# Designing a minibinder against a Microviridae nonstructural protein

A phenylalanine on a β-strand lies near the middle of this site, with more aromatic residues nearby and an arginine-bearing helix to one side. The target is a nonstructural protein from unclassified Microviridae, or possibly one domain of it.

Target sequence: MAQLLMAYQMRDVRNDVTFDPFFCFSDGEAKRRIRTLLACPQGSNAFCSHPTEFELYRVGSYDRCKVGFDSCVPVSLGVLSDL

Starting 94-residue minibinder: GPWDGLRPLRAAARRLDRGIRINEEVSRIADGISDPPRELRQLVRMEDALQAGLLSVFRRVLAQSDPRRARFYERRADRAFRRAERLIRAYAAS

Predicted starting complex, target first:
Amino acid sequence: MAQLLMAYQMRDVRNDVTFDPFFCFSDGEAKRRIRTLLACPQGSNAFCSHPTEFELYRVGSYDRCKVGFDSCVPVSLGVLSDL
Amino acid sequence: GPWDGLRPLRAAARRLDRGIRINEEVSRIADGISDPPRELRQLVRMEDALQAGLLSVFRRVLAQSDPRRARFYERRADRAFRRAERLIRAYAAS
């Protein structure tokens, strides 16, 4: 049974810094995680403090069945404030 | 050696399965949040632990040809998943 785990990275566009990847099973789950971070009190994390300064990308997938990570050309899912 | 991949691959697959089960539980919790300030803090902690585990599984796969690094990331994944499971149980008890 093929099961894909998608990899996502947030990027600080001002400083051109990319964070460690996180993993979700869909873009919808990835966006929900971002919304959770943004809903936290100001100062809890950098994303909720400056949501217009970070952009979310899908950067690859991992297929458990073939045990391989397939990188892709990063696909922008948008600035965090728009998610 | 070069043929150690099959045993480590199954170990990585088992850990990914654990991560999938944790993700399903966290998703159910996220859908049912009724007290956002407190429950959101708990959710973030669960998700951070889950993601630390998933990142460690990912790094374990990348370390396919280095048994010491592979075992290091397996242990980190196990610790992170245990933390996520504890946080989920604490949430359920609260």
């Amino acid at each position: 049974m093929a099961q894909l785990l998608m990899a996502y990275q947030m990027r600080d566009v001002r400083n051109d810094v990319t964070f460690d990847p996180f993993f979700c099973f869909s873009d919808g789950e990835a966006k929900r995680r971002i919304r959770t971070l943004l809903a936290c009190p100001q100062g809890s994390n950098a994303f909720c403090s400056h949501p217009t300064e970070f952009e979310l990308y899908r950067v690859g997938s991992y297929d458990r069945c073939k045990v391989g990570f397939d990188s892709c050309v990063p696909v922008s899912l948008g600035v965090l404030s728009d998610l | 050696g070069p043929w150690d991949g099959l045993r480590p691959l199954r170990a990585a697959a088992r850990r990914l399965d654990r991560g999938i089960r944790i993700n399903e539980e966290v998703s159910r919790i996220a859908d049912g949040i009724s007290d956002p300030p407190r429950e959101l803090r708990q959710l973030v902690r669960m998700e951070d632990a889950l993601q630390a585990g998933l990142l460690s599984v990912f790094r374990r796969v990348l370390a396919q040809s280095d048994p010491r690094r592979a075992r290091f990331y397996e242990r980190r994944a196990d610790r992170a998943f245990r933390r996520a499971e504890r946080l989920i149980r604490a949430y359920a008890a609260s």

Every structure and every verdict on binding here comes from computation, not experiment. Each trial makes replacements in the binder and is compared with the parent sequence, the best design up to that point.

## Trial 1: L55A/F58Y

Both positions lie on binder helix 2. L55 rests against target D20, P21 and the central phenylalanine, F23, while F58 meets target F23 and F69. Predicted affinity is much lower. A55 reaches only F23, Y58 keeps its aromatic partners, and the binder shifts, losing salt bridges to target D20 and R32. Either the shortened side chain or the added hydroxyl could be responsible.

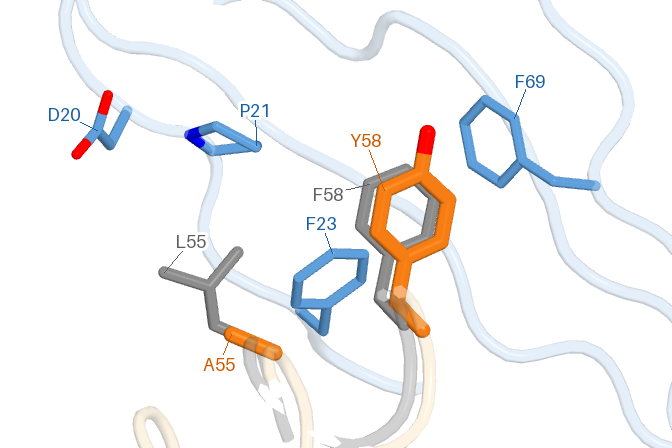
L55A/F58Y beside target D20, P21, F23 and F69, with old side chains gray, new ones orange and target residues blue. Throughout, dashed lines are the polar contacts of just the one model drawn; the text counts only contacts that most of the models share.

## Trial 2: L40M/R59W

On helix 2, L40 touches target A39 and R59 forms a salt bridge with target D20. The pair is computed to be strongly unfavorable. No reliable binding mode emerges. Tryptophan cannot preserve the charge pairing, a plausible cost, though methionine may contribute too.

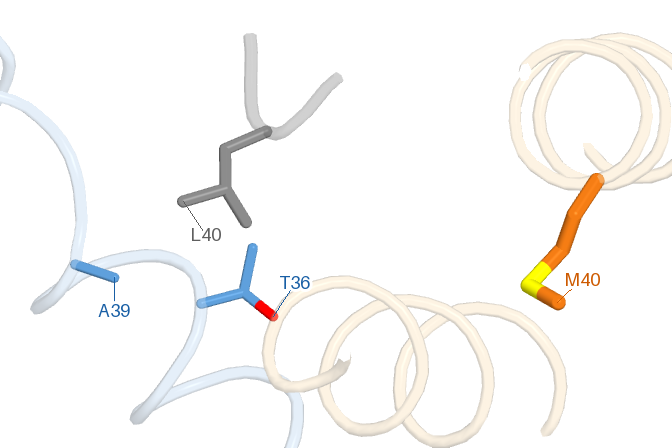
L40M near target T36 and A39, superimposed on the parent pose.

## Trial 3: L54F/L55D

These adjacent leucines both lie against target F23, with L55 also covering target D20 and P21. Predicted affinity is lower. The binder adopts a different pose, in which F54 still meets F23 but D55 has no lasting partner. A carboxylate near target D20 is probably repelled.

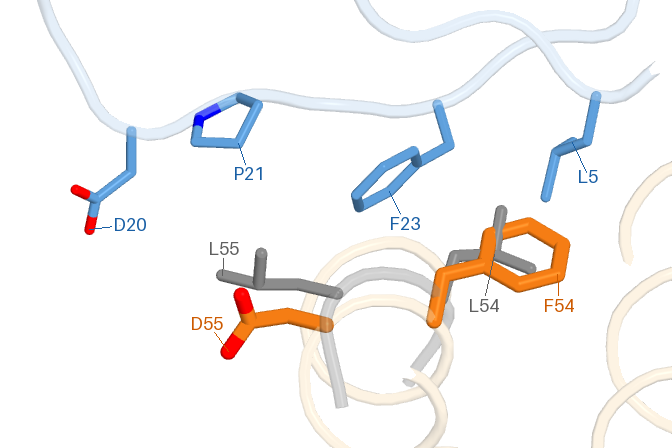
L54F/L55D with target L5, D20, P21 and F23.

## Trial 4: L40F/D48L

L40 contacts target A39, and D48, further along helix 2, pairs with target R33. This variant has much lower predicted affinity. Its placement on the target is uncertain. Leucine offers the arginine no polar partner, and phenylalanine may be too bulky against the target helix.

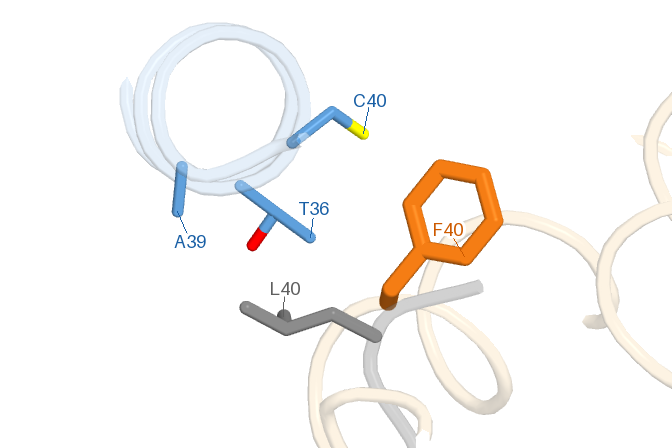
L40F beside target T36, A39 and C40.

## Trial 5: L16Y/F58V

L16, on helix 1, sits against target Y62 and R64, while F58 contacts target F23 and F69. Predicted affinity is essentially unchanged, so the parent sequence stays. Y16 hydrogen-bonds to the backbone of target Q3 and touches target L5, F25 and R64. V58 meets F23 and Y62, while the salt bridge from binder R59 disappears. Gains and losses may cancel.

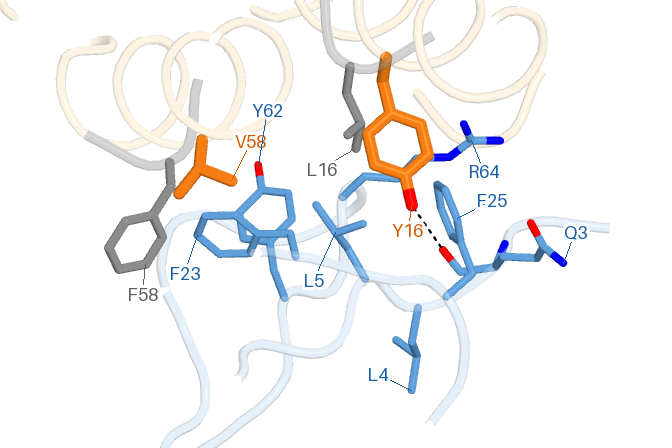
L16Y/F58V among target Q3, L5, F23, F25, Y62 and R64.

## Trial 6: E47S/L54I

E47, on helix 2, forms salt bridges with target R32 and R33, and L54 leans on target F23. The computed effect is highly unfavorable. The model cannot place the binder with confidence. Serine lacks glutamate's charge and reach, and β-branched isoleucine may fit the helix less well than leucine.

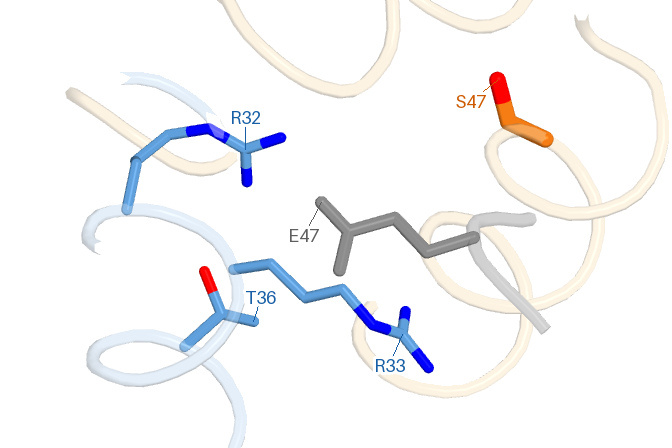
E47S near target R32, R33 and T36, overlaid on the parent pose.

## Trial 7: A13G/D48Q

A13, on helix 1, only grazes target R64, whereas D48 is paired with target R33. Together the replacements are computed to be unfavorable. Neither new residue keeps a consistent contact. Glycine may loosen the helix, and glutamine may be too long to meet R33 well.

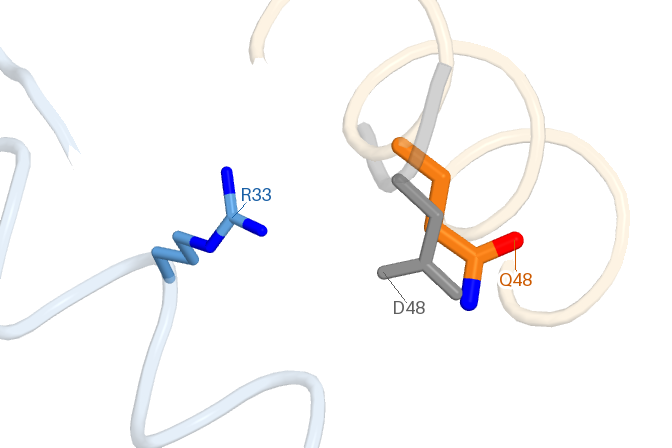
D48Q beside target R33.

## Trial 8: L43S/D48N

L43, on helix 2, covers target T36, close to the bridge between D48 and target R33. Predicted affinity is far lower. No dependable pose is found. Serine presumably gives up nonpolar packing against the target helix, but this trial cannot separate that from the loss of charge.

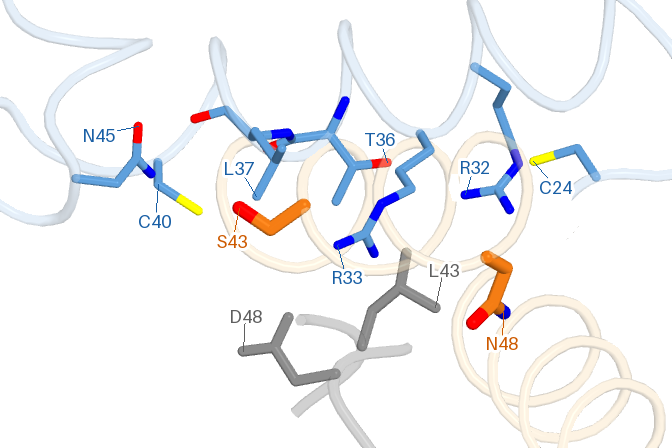
L43S/D48N near target R32, R33, T36 and L37, superimposed on the parent pose.

## Trial 9: I20T/L54Q

I20, on helix 1, contacts target F25, and L54 contacts target F23. The combination is computed to be very unfavorable. The binder has no well-defined position. Making both side chains polar probably weakens the hydrophobic cover over these rings.

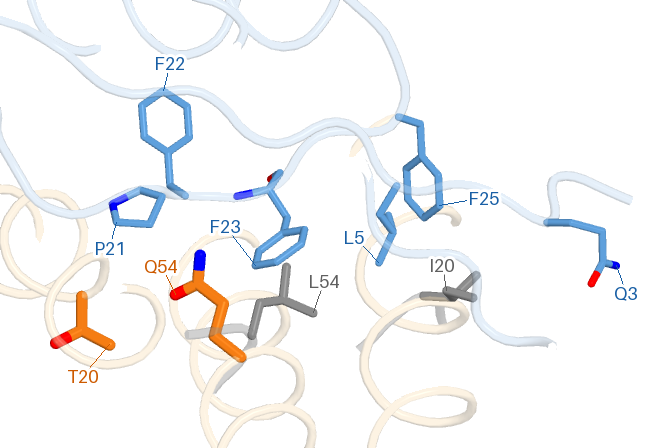
I20T/L54Q around target L5, F22, F23 and F25.

## Trial 10: N23L/D48N

N23, on helix 1, touches target F25 and hydrogen-bonds to target E29, while D48 pairs with target R33. Predicted affinity is higher, and this variant becomes the parent sequence. L23 lies against target C24 and F25, binder E24 also reaches F25, and N48 only brushes R33. Better nonpolar packing may outweigh the lost polar contacts, though neither replacement is tested alone.

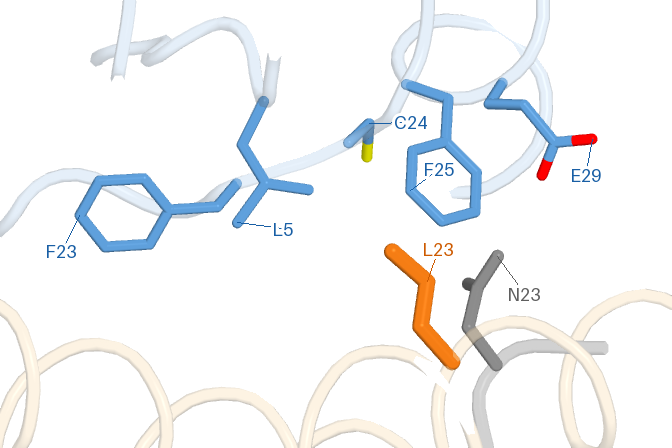
N23L with target F23, C24, F25 and E29.

## Trial 11: L40N/Q51I

L40 now contacts target T36 and C40. Q51, on helix 2, rests on target F22 and F23 and hydrogen-bonds to the F23 backbone. The result is much lower predicted affinity. No trustworthy pose remains. Isoleucine cannot make that side-chain hydrogen bond, and asparagine is a poor substitute for leucine's nonpolar surface.

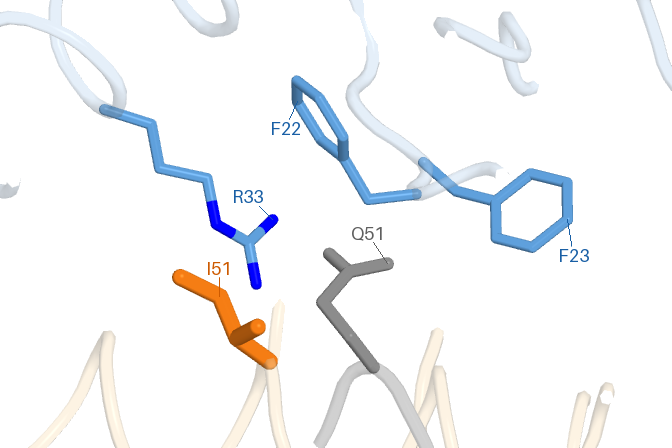
Q51I beside target F22, F23 and R33.

## Trial 12: D17S/I20F

On helix 1, D17 forms a salt bridge with target R64, and I20 touches target F25 and R64. The replacements are computed to be unfavorable. F20 keeps those partners and adds target L5, but S17 makes no persistent contact. The extra packing may not repay the missing salt bridge.

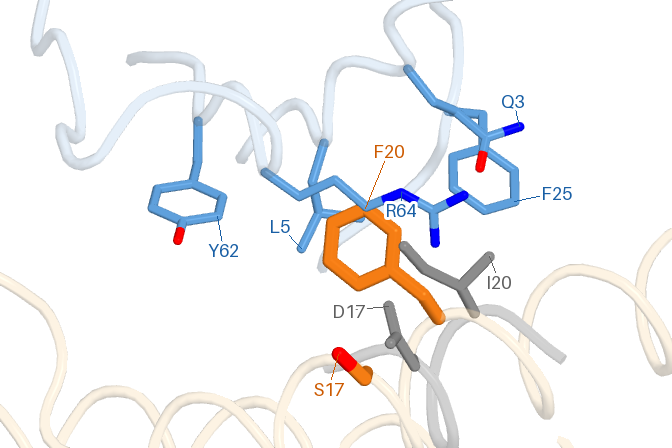
D17S/I20F with target L5, F25, Y62 and R64.

## Trial 13: I22L/L55Q

I22, on helix 1, has no regular contact with the target, while L55 lies over target D20 and P21. This pair is computed to be favorable and is carried into the parent sequence. L22 stays out of contact, but Q55 hydrogen-bonds to the P21 backbone. In the binder's N-terminal loop, W3 gains contacts with target A7 and S71, and R7 with the backbone of target K66. A neutral donor plausibly suits the carbonyl of P21, although L22 could act indirectly.

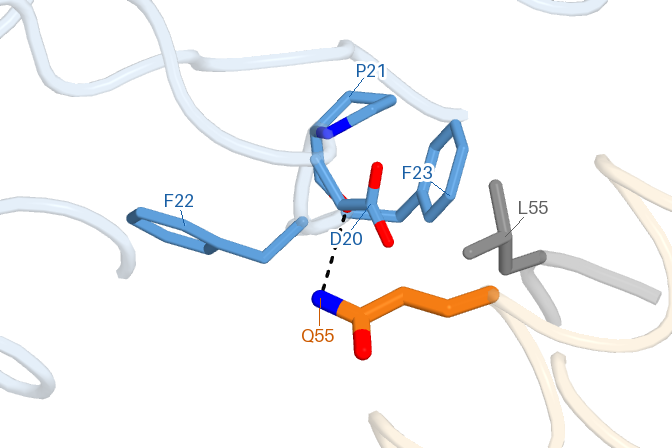
L55Q beside target D20, P21, F22 and F23.

## Trial 14: L6G/R7T

In the N-terminal loop, L6 lies against target F69 and shares a backbone hydrogen bond with it. R7 hydrogen-bonds to the backbone of target K66. Predicted affinity is lower. Both positions disengage, and binder W3 loses its packing on target A7, P21 and V59. The loop seems to bind as a unit, which flexible glycine may unsettle.

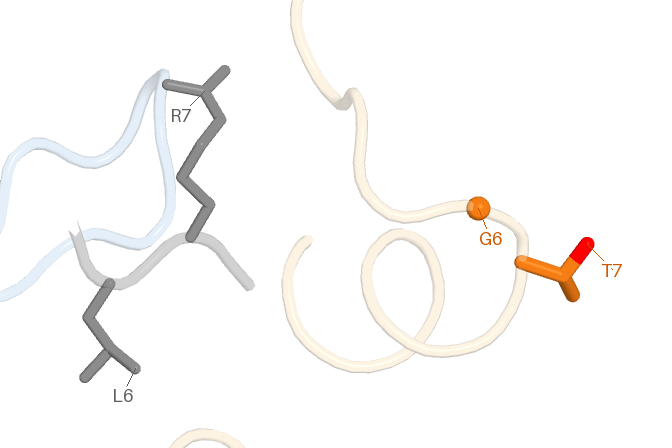
L6G/R7T with the parent binder overlaid on the variant's pose, and no target residue near enough to draw.

## Trial 15: N48D/Q55L

N48 now hydrogen-bonds to target R33, and Q55 to the backbone of target P21. Restoring the starting residues is computed to be unfavorable. D48 and binder E47 form salt bridges with R33, and L55 covers target D20 and P21. However, the hydrogen bond to P21 is gone, as are those from binder W3 and R7 to target S71 and K66. These losses may outweigh the charge pairing.

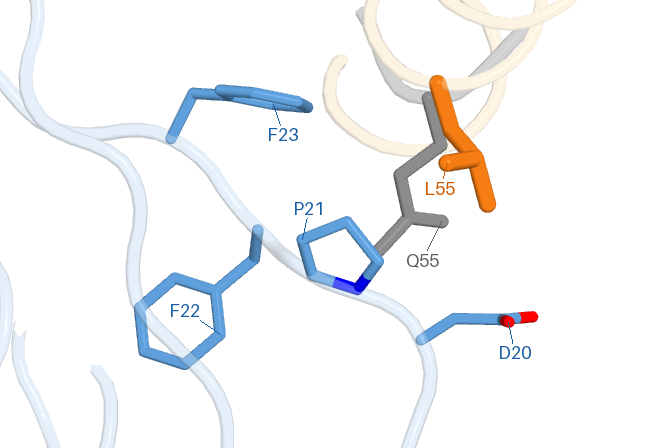
Q55L with target D20, P21, F22 and F23.

## Trial 16: L6R/N48D

L6 holds target F69 through its side chain and backbone, and N48 hydrogen-bonds to target R33. The variant's predicted affinity is lower. D48 again bridges to R33, but R6 finds no stable partner and binder W3 loses packing. As with glycine at position 6, removing the leucine may dislodge the loop.

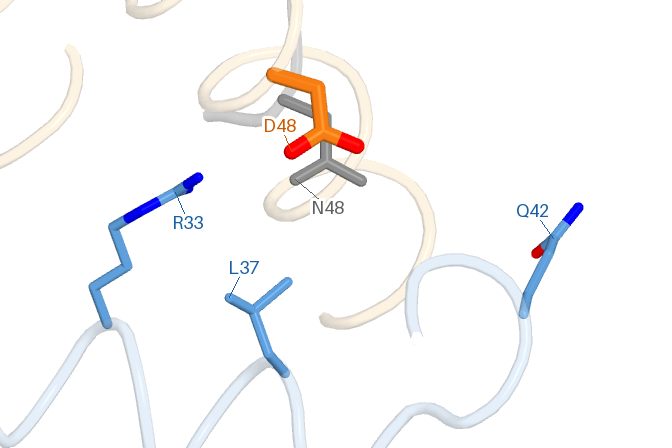
N48D near target R33, L37 and Q42.

## Trial 17: D4F/R59E

D4, in the N-terminal loop, hydrogen-bonds to the backbone of target S71 while sitting near the like charge of target D70. R59 pairs with target D20. The change is computed to be strongly unfavorable. The complex cannot be modelled reliably. Glutamate probably turns attraction to D20 into repulsion, obscuring any relief from removing the D4 charge.

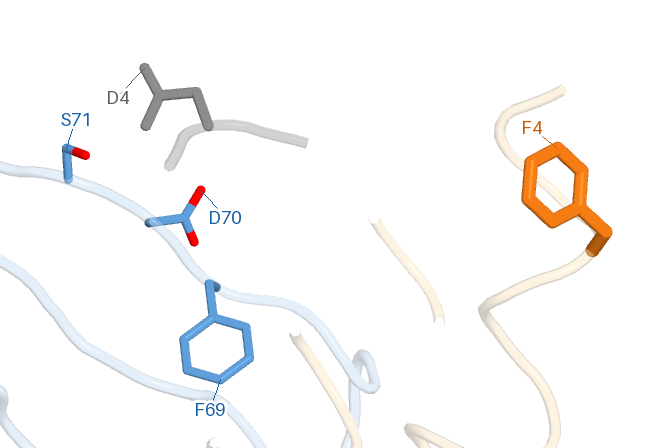
D4F near target F69, D70 and S71, overlaid on the parent pose.

## What the target asks of a binder

The best design comes from trial 13 and carries I22L/N23L/D48N/L55Q. Its interface is modelled with confidence, and its predicted affinity is much higher than that of the starting design.

Final sequence: GPWDGLRPLRAAARRLDRGIRLLEEVSRIADGISDPPRELRQLVRMENALQAGLQSVFRRVLAQSDPRRARFYERRADRAFRRAERLIRAYAAS

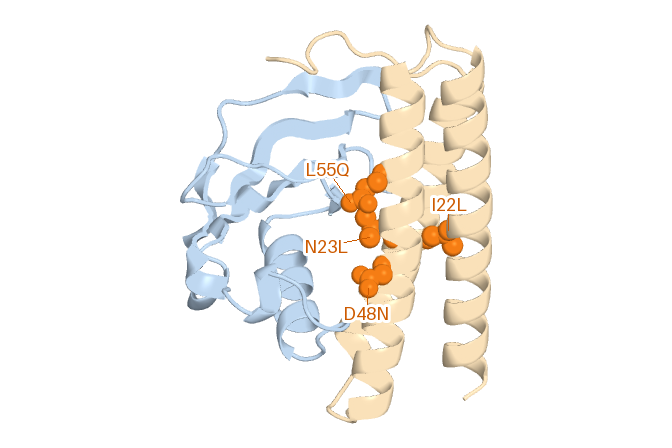
The final complex, with the target pale blue, the binder pale orange and the side chains that differ from the start as orange spheres.

Because replacements come in pairs, the preferences at single positions are inferences. The predictions favor a nonpolar center, with binder I20 and L23 on target F25, and binder L54 and F58 on target F23. Position 58 tolerates valine when accompanied by L16Y. They also favor leucines at binder positions 40 and 43 against the target helix, and an N-terminal loop held by binder W3, L6 and R7.

Around this center, the predictions favor neutral amides: binder Q51 and Q55 for the target backbone at F23 and P21, and binder N48 for target R33. Complementary charges complete the interface, with binder D17, E47 and R59 facing target R64, R32 and D20, respectively. The models argue against acidic side chains near target D20, polar replacements for the leucines on the target helix or F23, and trading the loop's anchoring residues for a salt bridge elsewhere.